# Substitutions at the interface of an antibody Fv with a RelE/ParE family toxin

Target, a type II toxin-antitoxin system RelE/ParE family toxin from Flavobacteriales: MYNYDLSEQAKIDLLRIYEYGIGQFGLDQADKYFDMMHDCFNKIAKNPYLFPLASNIKSNYYKCVCGIDTIYYKVVTNGVIITTIVGRQDFEIQNLVH

Starting Fv: VH: QVQLVQSGAEVKKPGASVKVSCKGSGYRFTFSIMHWVRQAPGQRLEWIGEIFPKVDLTKYNQKFKGRVTLTVDISASTAYMELSSLRSEDTAVYYCARRDFKRYGYGALDIWGQGTLVTVSS VL: DVVMTQSPLSLPVTPGEPASISCRSSQSLLDSDGNTYLNWYLQKPGQSPQLLIYGASNRASGVPDRFSGSGSGTDFTLKISRVEAEDVGVYYCMQTLEYPPTFGQGTKVEIK

Predicted structure:
């Protein structure tokens, strides 16, 4: 089984996305979206080179579209590190801090 | 009913560590943020840190940086606060308190544990 | 850190009379979202804190309507319209706009 780790920033991004989803769509939909994100992380870990390079970043950086968000990750010796998750919607960082 | 139940009082020597547990029940543990707050004798309440259990995301008060570690065991619905390198100034009642994502908002801590007295003495 | 200052620190009251507690912050607690991040707690003797007021003016579930909160910006007030014996304890304001969240010194309300 291939491994993934979440960076500090990726965890912050997940909290922002989850909290936004609860507010806009309710707990059940936010949970379904969160589970879909984890499915995407598992797909990335299983086949790290399946997805496009993040051409504007260093080598070993890749991206995977998951729902309305894009997952950025880098390949490391024993797996992948999920580095950031960026959405098409404007999320305010303040919503995560409160 | 929603409740937070903490582990019992501890007596520690300077330099030791303490780990306080906080078990949540009556709610979905991962749908909230667990906060830790302490109250030394004659002093105001002081925020220690918080943890989002769903992804193990932590934030700490810089005052405690390097000495405090917050963890969770989701399968046991239990949060833990470990404070290392204890000093006499760390003698306080330690509380866990939850922030629910939907109920009230505003960073409000709506449910508090009963508190755990930690006494640090030689 | 945002400094929270309460007054008075001790408030002896007569049952049936009103009480008023002031809380001031070292910076505005009004966020760009239009919300005010100020909460009030009561710690009754021998108990843990309990939420009374959230967002400066909203009563938590089960809190009697004799409790009211007001204010914005940096100046906030908690009022008890008619104090009852069960209202004794220490009242704390808390700001949650900036990390770290911070509390006032507490106001001890007691029956005289």
């Amino acid at each position: 089984m291939y491994n993934y780790d979440l960076s500090e920033q990726a965890k912050i991004d997940l909290l922002r996305i989850y909290e936004y989803g609860i507010g806009q769509f309710g707990l059940d939909q936010a949970d379904k979206y969160f589970d879909m994100m984890h499915d995407c992380f598992n797909k990335i870990a299983k086949n790290p080179y399946l997805f496009p390079l993040a051409s504007n970043i260093k080598s070993n950086y890749y991206k995977c579209v998951c729902g309305i968000d894009t997952i950025y990750y880098k390949v490391v010796t024993n797996g992948v590190i999920i580095t950031t998750i960026v959405g098409r919607q404007d999320f305010e960082i303040q919503n995560l801090v409160h | 009913q929603v409740q937070l139940v903490q582990s019992g009082a501890e007596v520690k020597k300077p330099g030791a560590s303490v780990k306080v547990s906080c078990k949540g029940s009556g709610y979905r543990f991962t749908f909230s943020i667990m906060h830790w707050v302490r109250q030394a004798p004659g002093q105001r309440l002081e925020w220690i840190g918080e943890i989002f259990p769903k992804v193990d995301l932590t934030k700490y008060n810089q005052k405690f940086k390097g000495r405090v570690t917050l963890t969770v065991d989701i399968s046991a619905s239990t949060a833990y606060m470990e404070l290392s390198s204890l000093r006499s100034e760390d003698t306080a009642v330690y509380y866990c308190a939850r922030r629910d994502f939907k109920r009230y908002g505003y960073g409000a801590l709506d449910i508090w544990g009963q508190g755990t007295l930690v006494t640090v003495s030689s | 850190d945002v400094v929270m200052t309460q007054s008075p620190l001790s408030l002896p009251v007569t049952p049936g009379e009103p009480a008023s507690i002031s809380c001031r912050s070292s910076q505005s607690l009004l966020d760009s979202d239009g919300n005010t991040y100020l909460n009030w707690y009561l710690q009754k003797p021998g108990q843990s804190p309990q939420l009374l007021i959230y967002g400066a003016s909203n009563r938590a579930s089960g809190v009697p309507d004799r409790f009211s909160g007001s204010g914005s910006g940096t100046d906030f007030t908690l009022k008890i319209s008619r104090v009852e014996a069960e209202d004794v304890g220490v009242y704390y304001c808390m700001q949650t706009l900036e990390y770290p969240p911070t509390f006032g010194q507490g106001t001890k309300v007691e029956i005289k």

The site is a helical surface of the target, where L14, L15, Y18 and F34 lie among the aliphatic I12, I22 and L27 and the charged E8, K11, E19 and D31. Binder residues are labelled heavy or light and numbered sequentially along each chain, and every contact partner named is a target residue. All structures and all effects on binding are computed, not measured.

## CDR-H1 and the nonpolar surface

The first mutant carries heavy F31A, replacing a ring that rests against target Y18, L27 and D31. The prediction for this substitution is that binding is sharply up. Heavy A31 keeps the contact with L27, and heavy R28 now lies against L27 too. A gain from so small a side chain suggests that the ring crowds this edge of the site. The mutant becomes the running best.

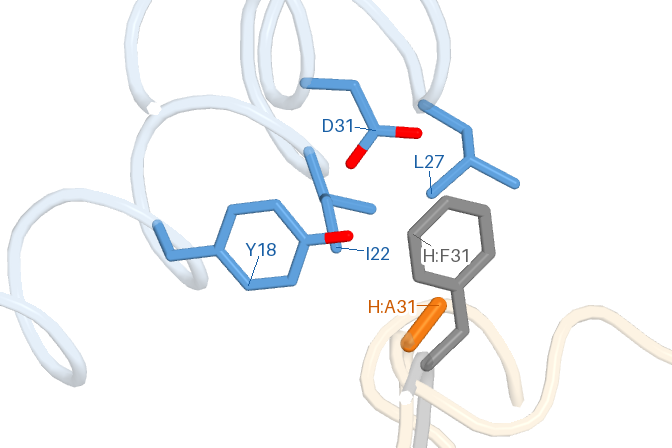
Heavy F31A beside target Y18, I22, L27 and D31, with the old side chain gray, the new one orange and target residues blue. Here and below, any dashes link polar atoms that lie close in one sampled model; the text counts only contacts that most of the models share.

The next mutant combines heavy R28K, V55I and F101L. The arginine touches target L27 and pairs with D28 and D31, the valine meets K11, L14 and F34, and the phenylalanine covers L15, Y18, E19 and I22. Introduced together, the substitutions give an improved predicted affinity, and all are carried forward. The new side chains keep the same partners, except that heavy K28 lacks the salt bridge to D28. A better fit is possible, but the contacts do not explain the gain.

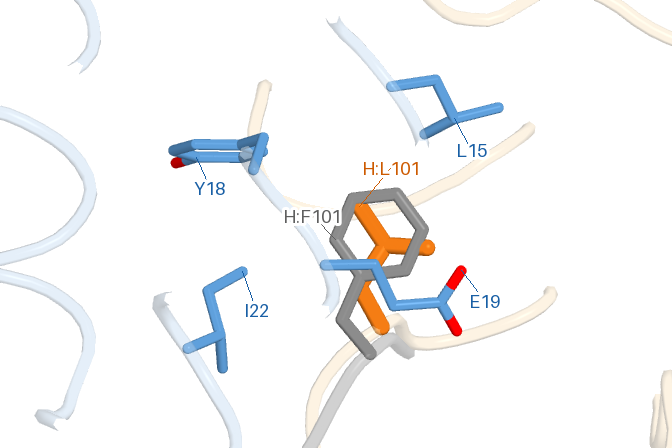
Heavy F101L with target L15, Y18, E19 and I22.

## CDR-H2 and the surrounding loops

Heavy K54F, D56E and L101F come together. The lysine lies along target Y18 and F34 and forms a salt bridge with D31, the aspartate grazes K11, and the leucine contacts L15, Y18, E19 and I22. With these introduced, modelled affinity falls steeply. Heavy F54 retains the aromatic partners but cannot pair with D31, heavy E56 has no lasting contact, and heavy F101 keeps the leucine's partners. Heavy I55 also loses F34. The missing salt bridge is a plausible cause, though it is not isolated here.

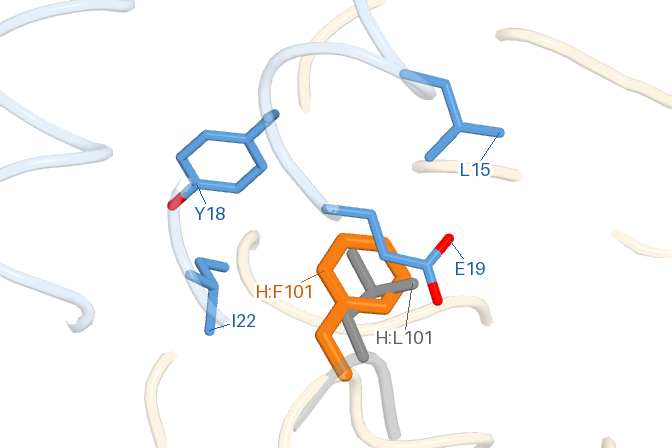
Heavy L101F with target L15, Y18, E19 and I22.

Heavy F52M, K54R and L57H replace a ring on target L15 and Y18, the lysine paired with D31, and a leucine on K11, I12 and L15. Binding is predicted to be greatly weakened relative to the running best. The complex cannot be modelled reliably, so the new contacts are unknown. Arginine preserves the charge, which points toward altered shape or lost nonpolar packing in the loop.

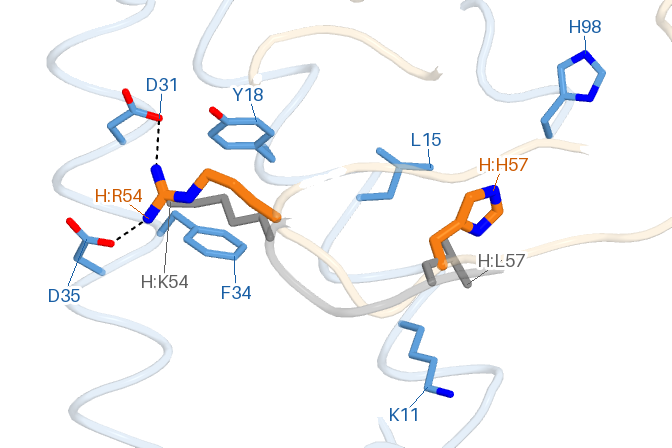
Heavy K54R and L57H with target K11, L15, Y18, D31, F34, D35 and H98.

Heavy F52V, K54Q and I55Q alter the same ring and lysine, along with the isoleucine that meets target K11, L14 and F34. Predicted binding goes far down, and the placement of the Fv is again uncertain. Shrinking the ring, removing the charge and putting an amide against nonpolar residues could each contribute.

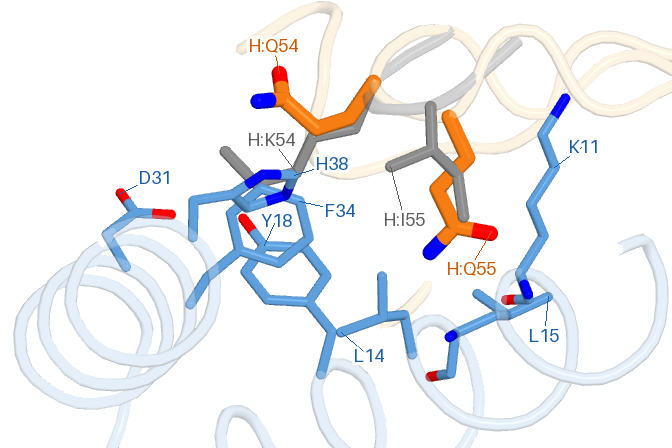
Heavy I55Q and K54Q, overlaid on the earlier design's pose, with target K11, L14, L15, Y18, D31, F34 and H38.

Heavy Y104R, light A60F and light E98Q change residues that have no persistent contact with the target. The computed call is that binding is essentially flat. The replacements do not engage the target either, which probably explains the tolerance. None is carried forward.

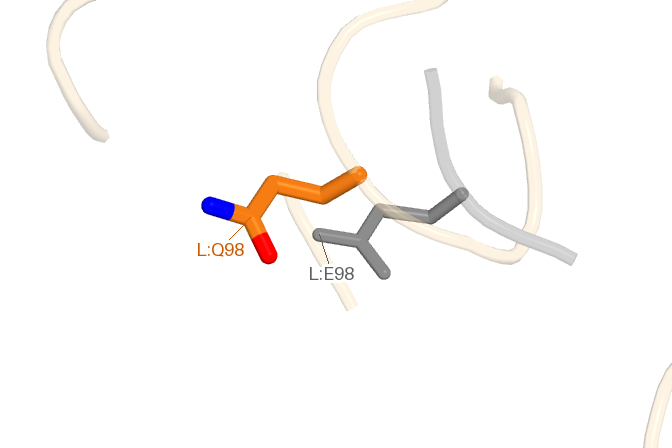
Light E98Q, with no target residue near enough to draw.

Heavy T30V and L57V replace a threonine that brushes target Y18 and the leucine on K11, I12 and L15. Introduced into the binder, the pair gives a severely compromised predicted affinity. No dependable arrangement of the complex emerges. Valine is shorter than leucine and branches nearer the backbone, so it may fail to fill the same space, although heavy T30V may share the blame.

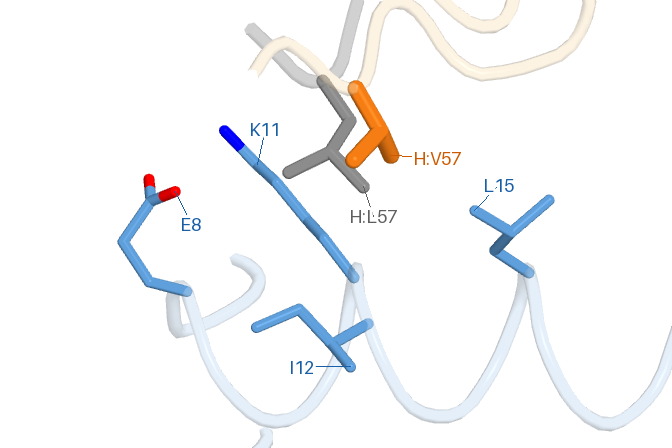
Heavy L57V with target E8, K11, I12 and L15.

## Around target D31 and E19

Heavy K54F returns, now with heavy Y104H. The lysine contacts target Y18, F34 and D31, while the tyrosine has no regular partner. With both substitutions in place, computed affinity drops sharply. Heavy F54 again meets Y18 and F34 without the salt bridge, heavy H104 stays unengaged, and heavy L101 loses I22. Both mutants containing heavy K54F fare badly, which casts suspicion on that substitution.

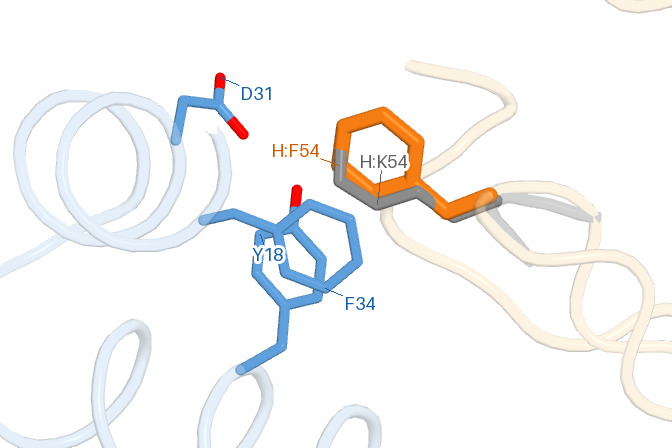
Heavy K54F with target Y18, D31 and F34.

Another mutant combines heavy K28R, heavy R99T and light A60F. Heavy K28 touches target L27 and pairs with D31, heavy R99 pairs with E19, and light A60 has no stable contact. The prediction is weakened binding relative to the running best. Heavy R28 keeps the lysine's partners and adds a salt bridge to D28, whereas heavy T99 loses E19 and light F60 remains unengaged. The added ion pair may fail to compensate for the one removed.

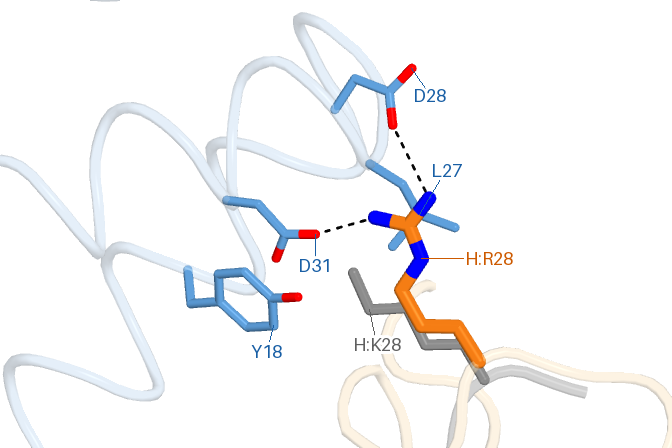
Heavy K28R with target Y18, L27, D28 and D31.

Heavy K28R and K54W replace both lysines that pair with target D31. Binding is expected to go down by a large margin. Heavy R28 lies against L27 and D31 and maintains its salt bridge. Heavy W54 touches Y18, D31 and F34 but offers no charge, so a bulky ring beside the carboxylate appears a poor exchange for lysine.

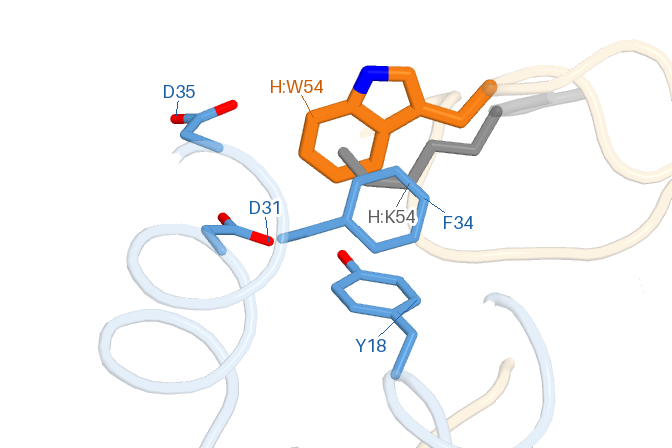
Heavy K54W with target Y18, D31, F34 and D35.

Heavy T30Q and L101Q replace the threonine at the fringe of target Y18 and the leucine spanning L15, Y18, E19 and I22. The modelled call is that binding is far down. Heavy Q30 has no sustained contact, and heavy Q101 only skims I22. Heavy K102 loses I22, while heavy A31 gains Y18. The likeliest explanation is that a polar amide cannot hold the largely nonpolar patch that leucine covers.

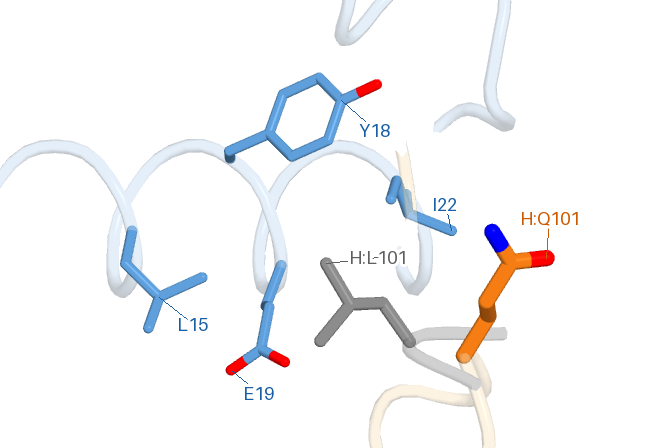
Heavy L101Q with target L15, Y18, E19 and I22.

Heavy K54Y alone changes the lysine that lies along target Y18 and F34 and pairs with D31. This substitution gives a compromised predicted affinity, though less so than the mutants with other changes at this position. The tyrosine keeps Y18 and F34 and loses the salt bridge. Lysine seems suited to both jobs, with methylene groups for the rings and a terminal charge for the acid.

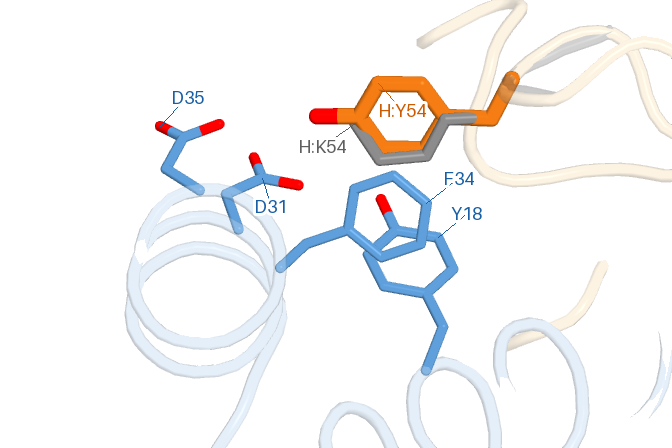
Heavy K54Y with target Y18, D31, F34 and D35.

## Along target K11 to L15

Heavy I55V and Y106L change the isoleucine on target K11, L14 and F34 and a tyrosine without lasting target contact. With these introduced, predicted affinity rises, and the mutant becomes the running best. Heavy V55, the starting residue, keeps the same partners, heavy L106 stays unengaged, and heavy L57 loses L15. These contacts do not account for the gain, and neither substitution can be credited alone.

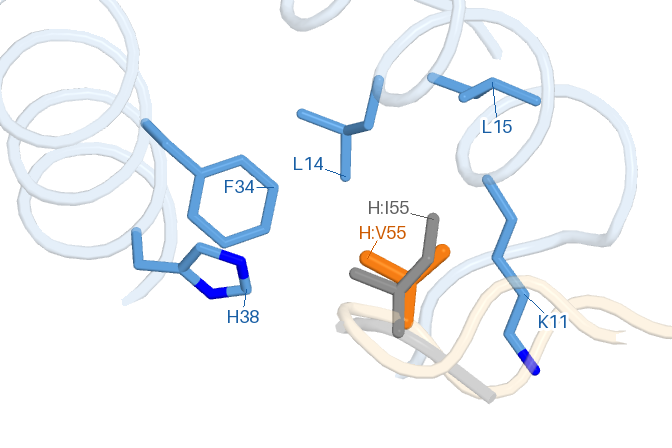
Heavy I55V with target K11, L14, L15, F34 and H38.

Heavy L57Q replaces the leucine that now rests on target K11 and I12. Computed binding is much weakened relative to the running best. Glutamine reaches the same residues, so the difference probably lies in chemistry: I12 and the aliphatic stem of K11 would offer an amide little in return for the water it sheds.

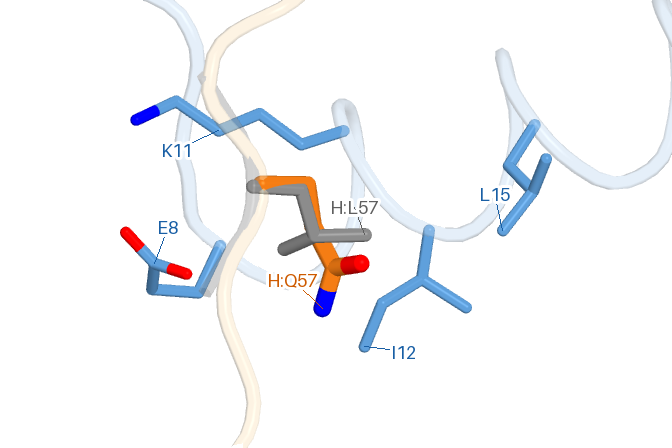
Heavy L57Q with target E8, K11, I12 and L15.

Heavy A31S, heavy V55I and light E98Q are made together. The alanine lightly brushes target Y18, I22 and L27, the valine meets K11, L14 and F34, and the glutamate has no regular partner. Predicted binding goes down. Heavy S31 settles against L27, heavy I55 keeps the valine's partners, light Q98 stays unengaged, and heavy L57 regains L15. The contacts leave the loss unexplained, although a hydroxyl beside L27 or the extra bulk of isoleucine could be unfavorable.

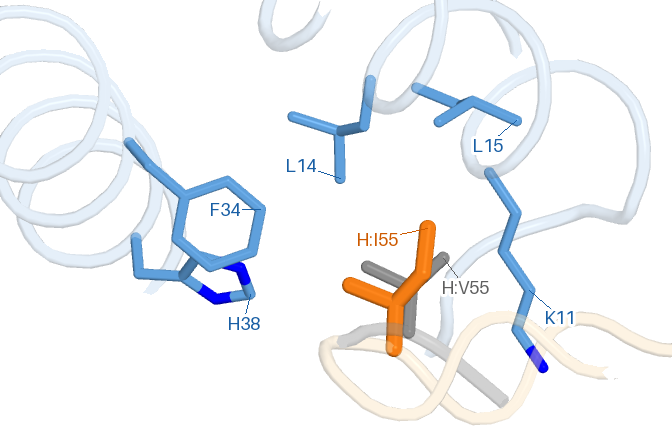
Heavy V55I with target K11, L14, L15, F34 and H38.

Heavy F52Y adds a hydroxyl to the ring lying on target L15 and Y18. The prediction is that binding is sharply down. Heavy Y52 keeps L15 but loses Y18, and a backbone hydrogen bond appears between heavy D56 and target K11. There may be no room for the hydroxyl unless the ring or the loop shifts.

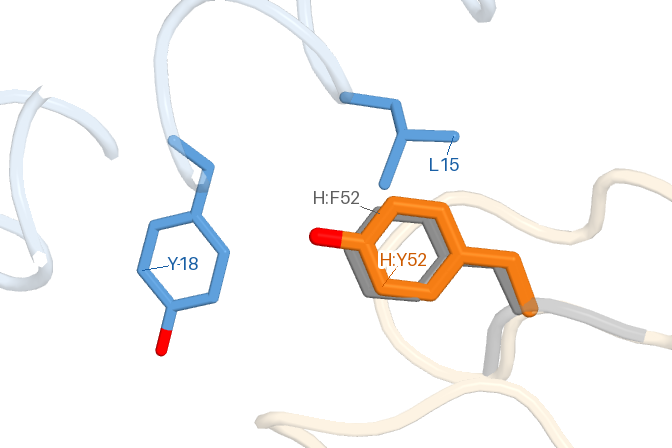
Heavy F52Y with target L15 and Y18.

## The interface as a whole

The overall best design carries heavy R28K, F31A, F101L and Y106L. It is predicted to bind far better than the starting Fv, and its interface is modelled with confidence.

Its sequence: VH: QVQLVQSGAEVKKPGASVKVSCKGSGYKFTASIMHWVRQAPGQRLEWIGEIFPKVDLTKYNQKFKGRVTLTVDISASTAYMELSSLRSEDTAVYYCARRDLKRYGLGALDIWGQGTLVTVSS VL: DVVMTQSPLSLPVTPGEPASISCRSSQSLLDSDGNTYLNWYLQKPGQSPQLLIYGASNRASGVPDRFSGSGSGTDFTLKISRVEAEDVGVYYCMQTLEYPPTFGQGTKVEIK

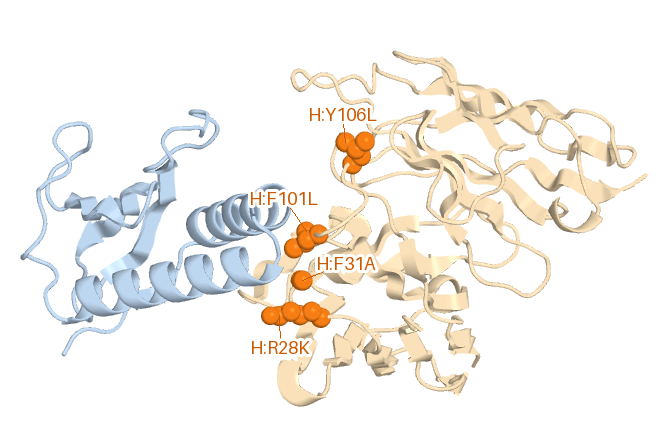
The whole final complex, with the target pale blue, the binder pale orange and side chains that differ from the start as orange spheres.

The predictions favor a heavy chain interface with a nonpolar center and positive charges facing the target's acids. In CDR-H2, they favor phenylalanine at heavy 52 against target L15 and Y18, an aliphatic residue at heavy 55 against K11, L14 and F34, and leucine at heavy 57 against K11 and I12. Valine may have the edge over isoleucine at heavy 55, but no mutant isolates that choice. Leucine appears to suit heavy 101, across target L15, Y18, E19 and I22, and alanine is preferred to phenylalanine at heavy 31. Heavy I33 on target L15 and heavy K102 on target I22 are untested.

Among the charges, lysine at heavy 54, paired with target D31, has the most direct support. Heavy K28, also paired with D31, and heavy R99, paired with E19, are supported only by combined substitutions. The predictions argue against aromatic rings at heavy 54, tyrosine at heavy 52 and glutamine at heavy 57, and more tentatively against polar side chains at heavy 55 and 101.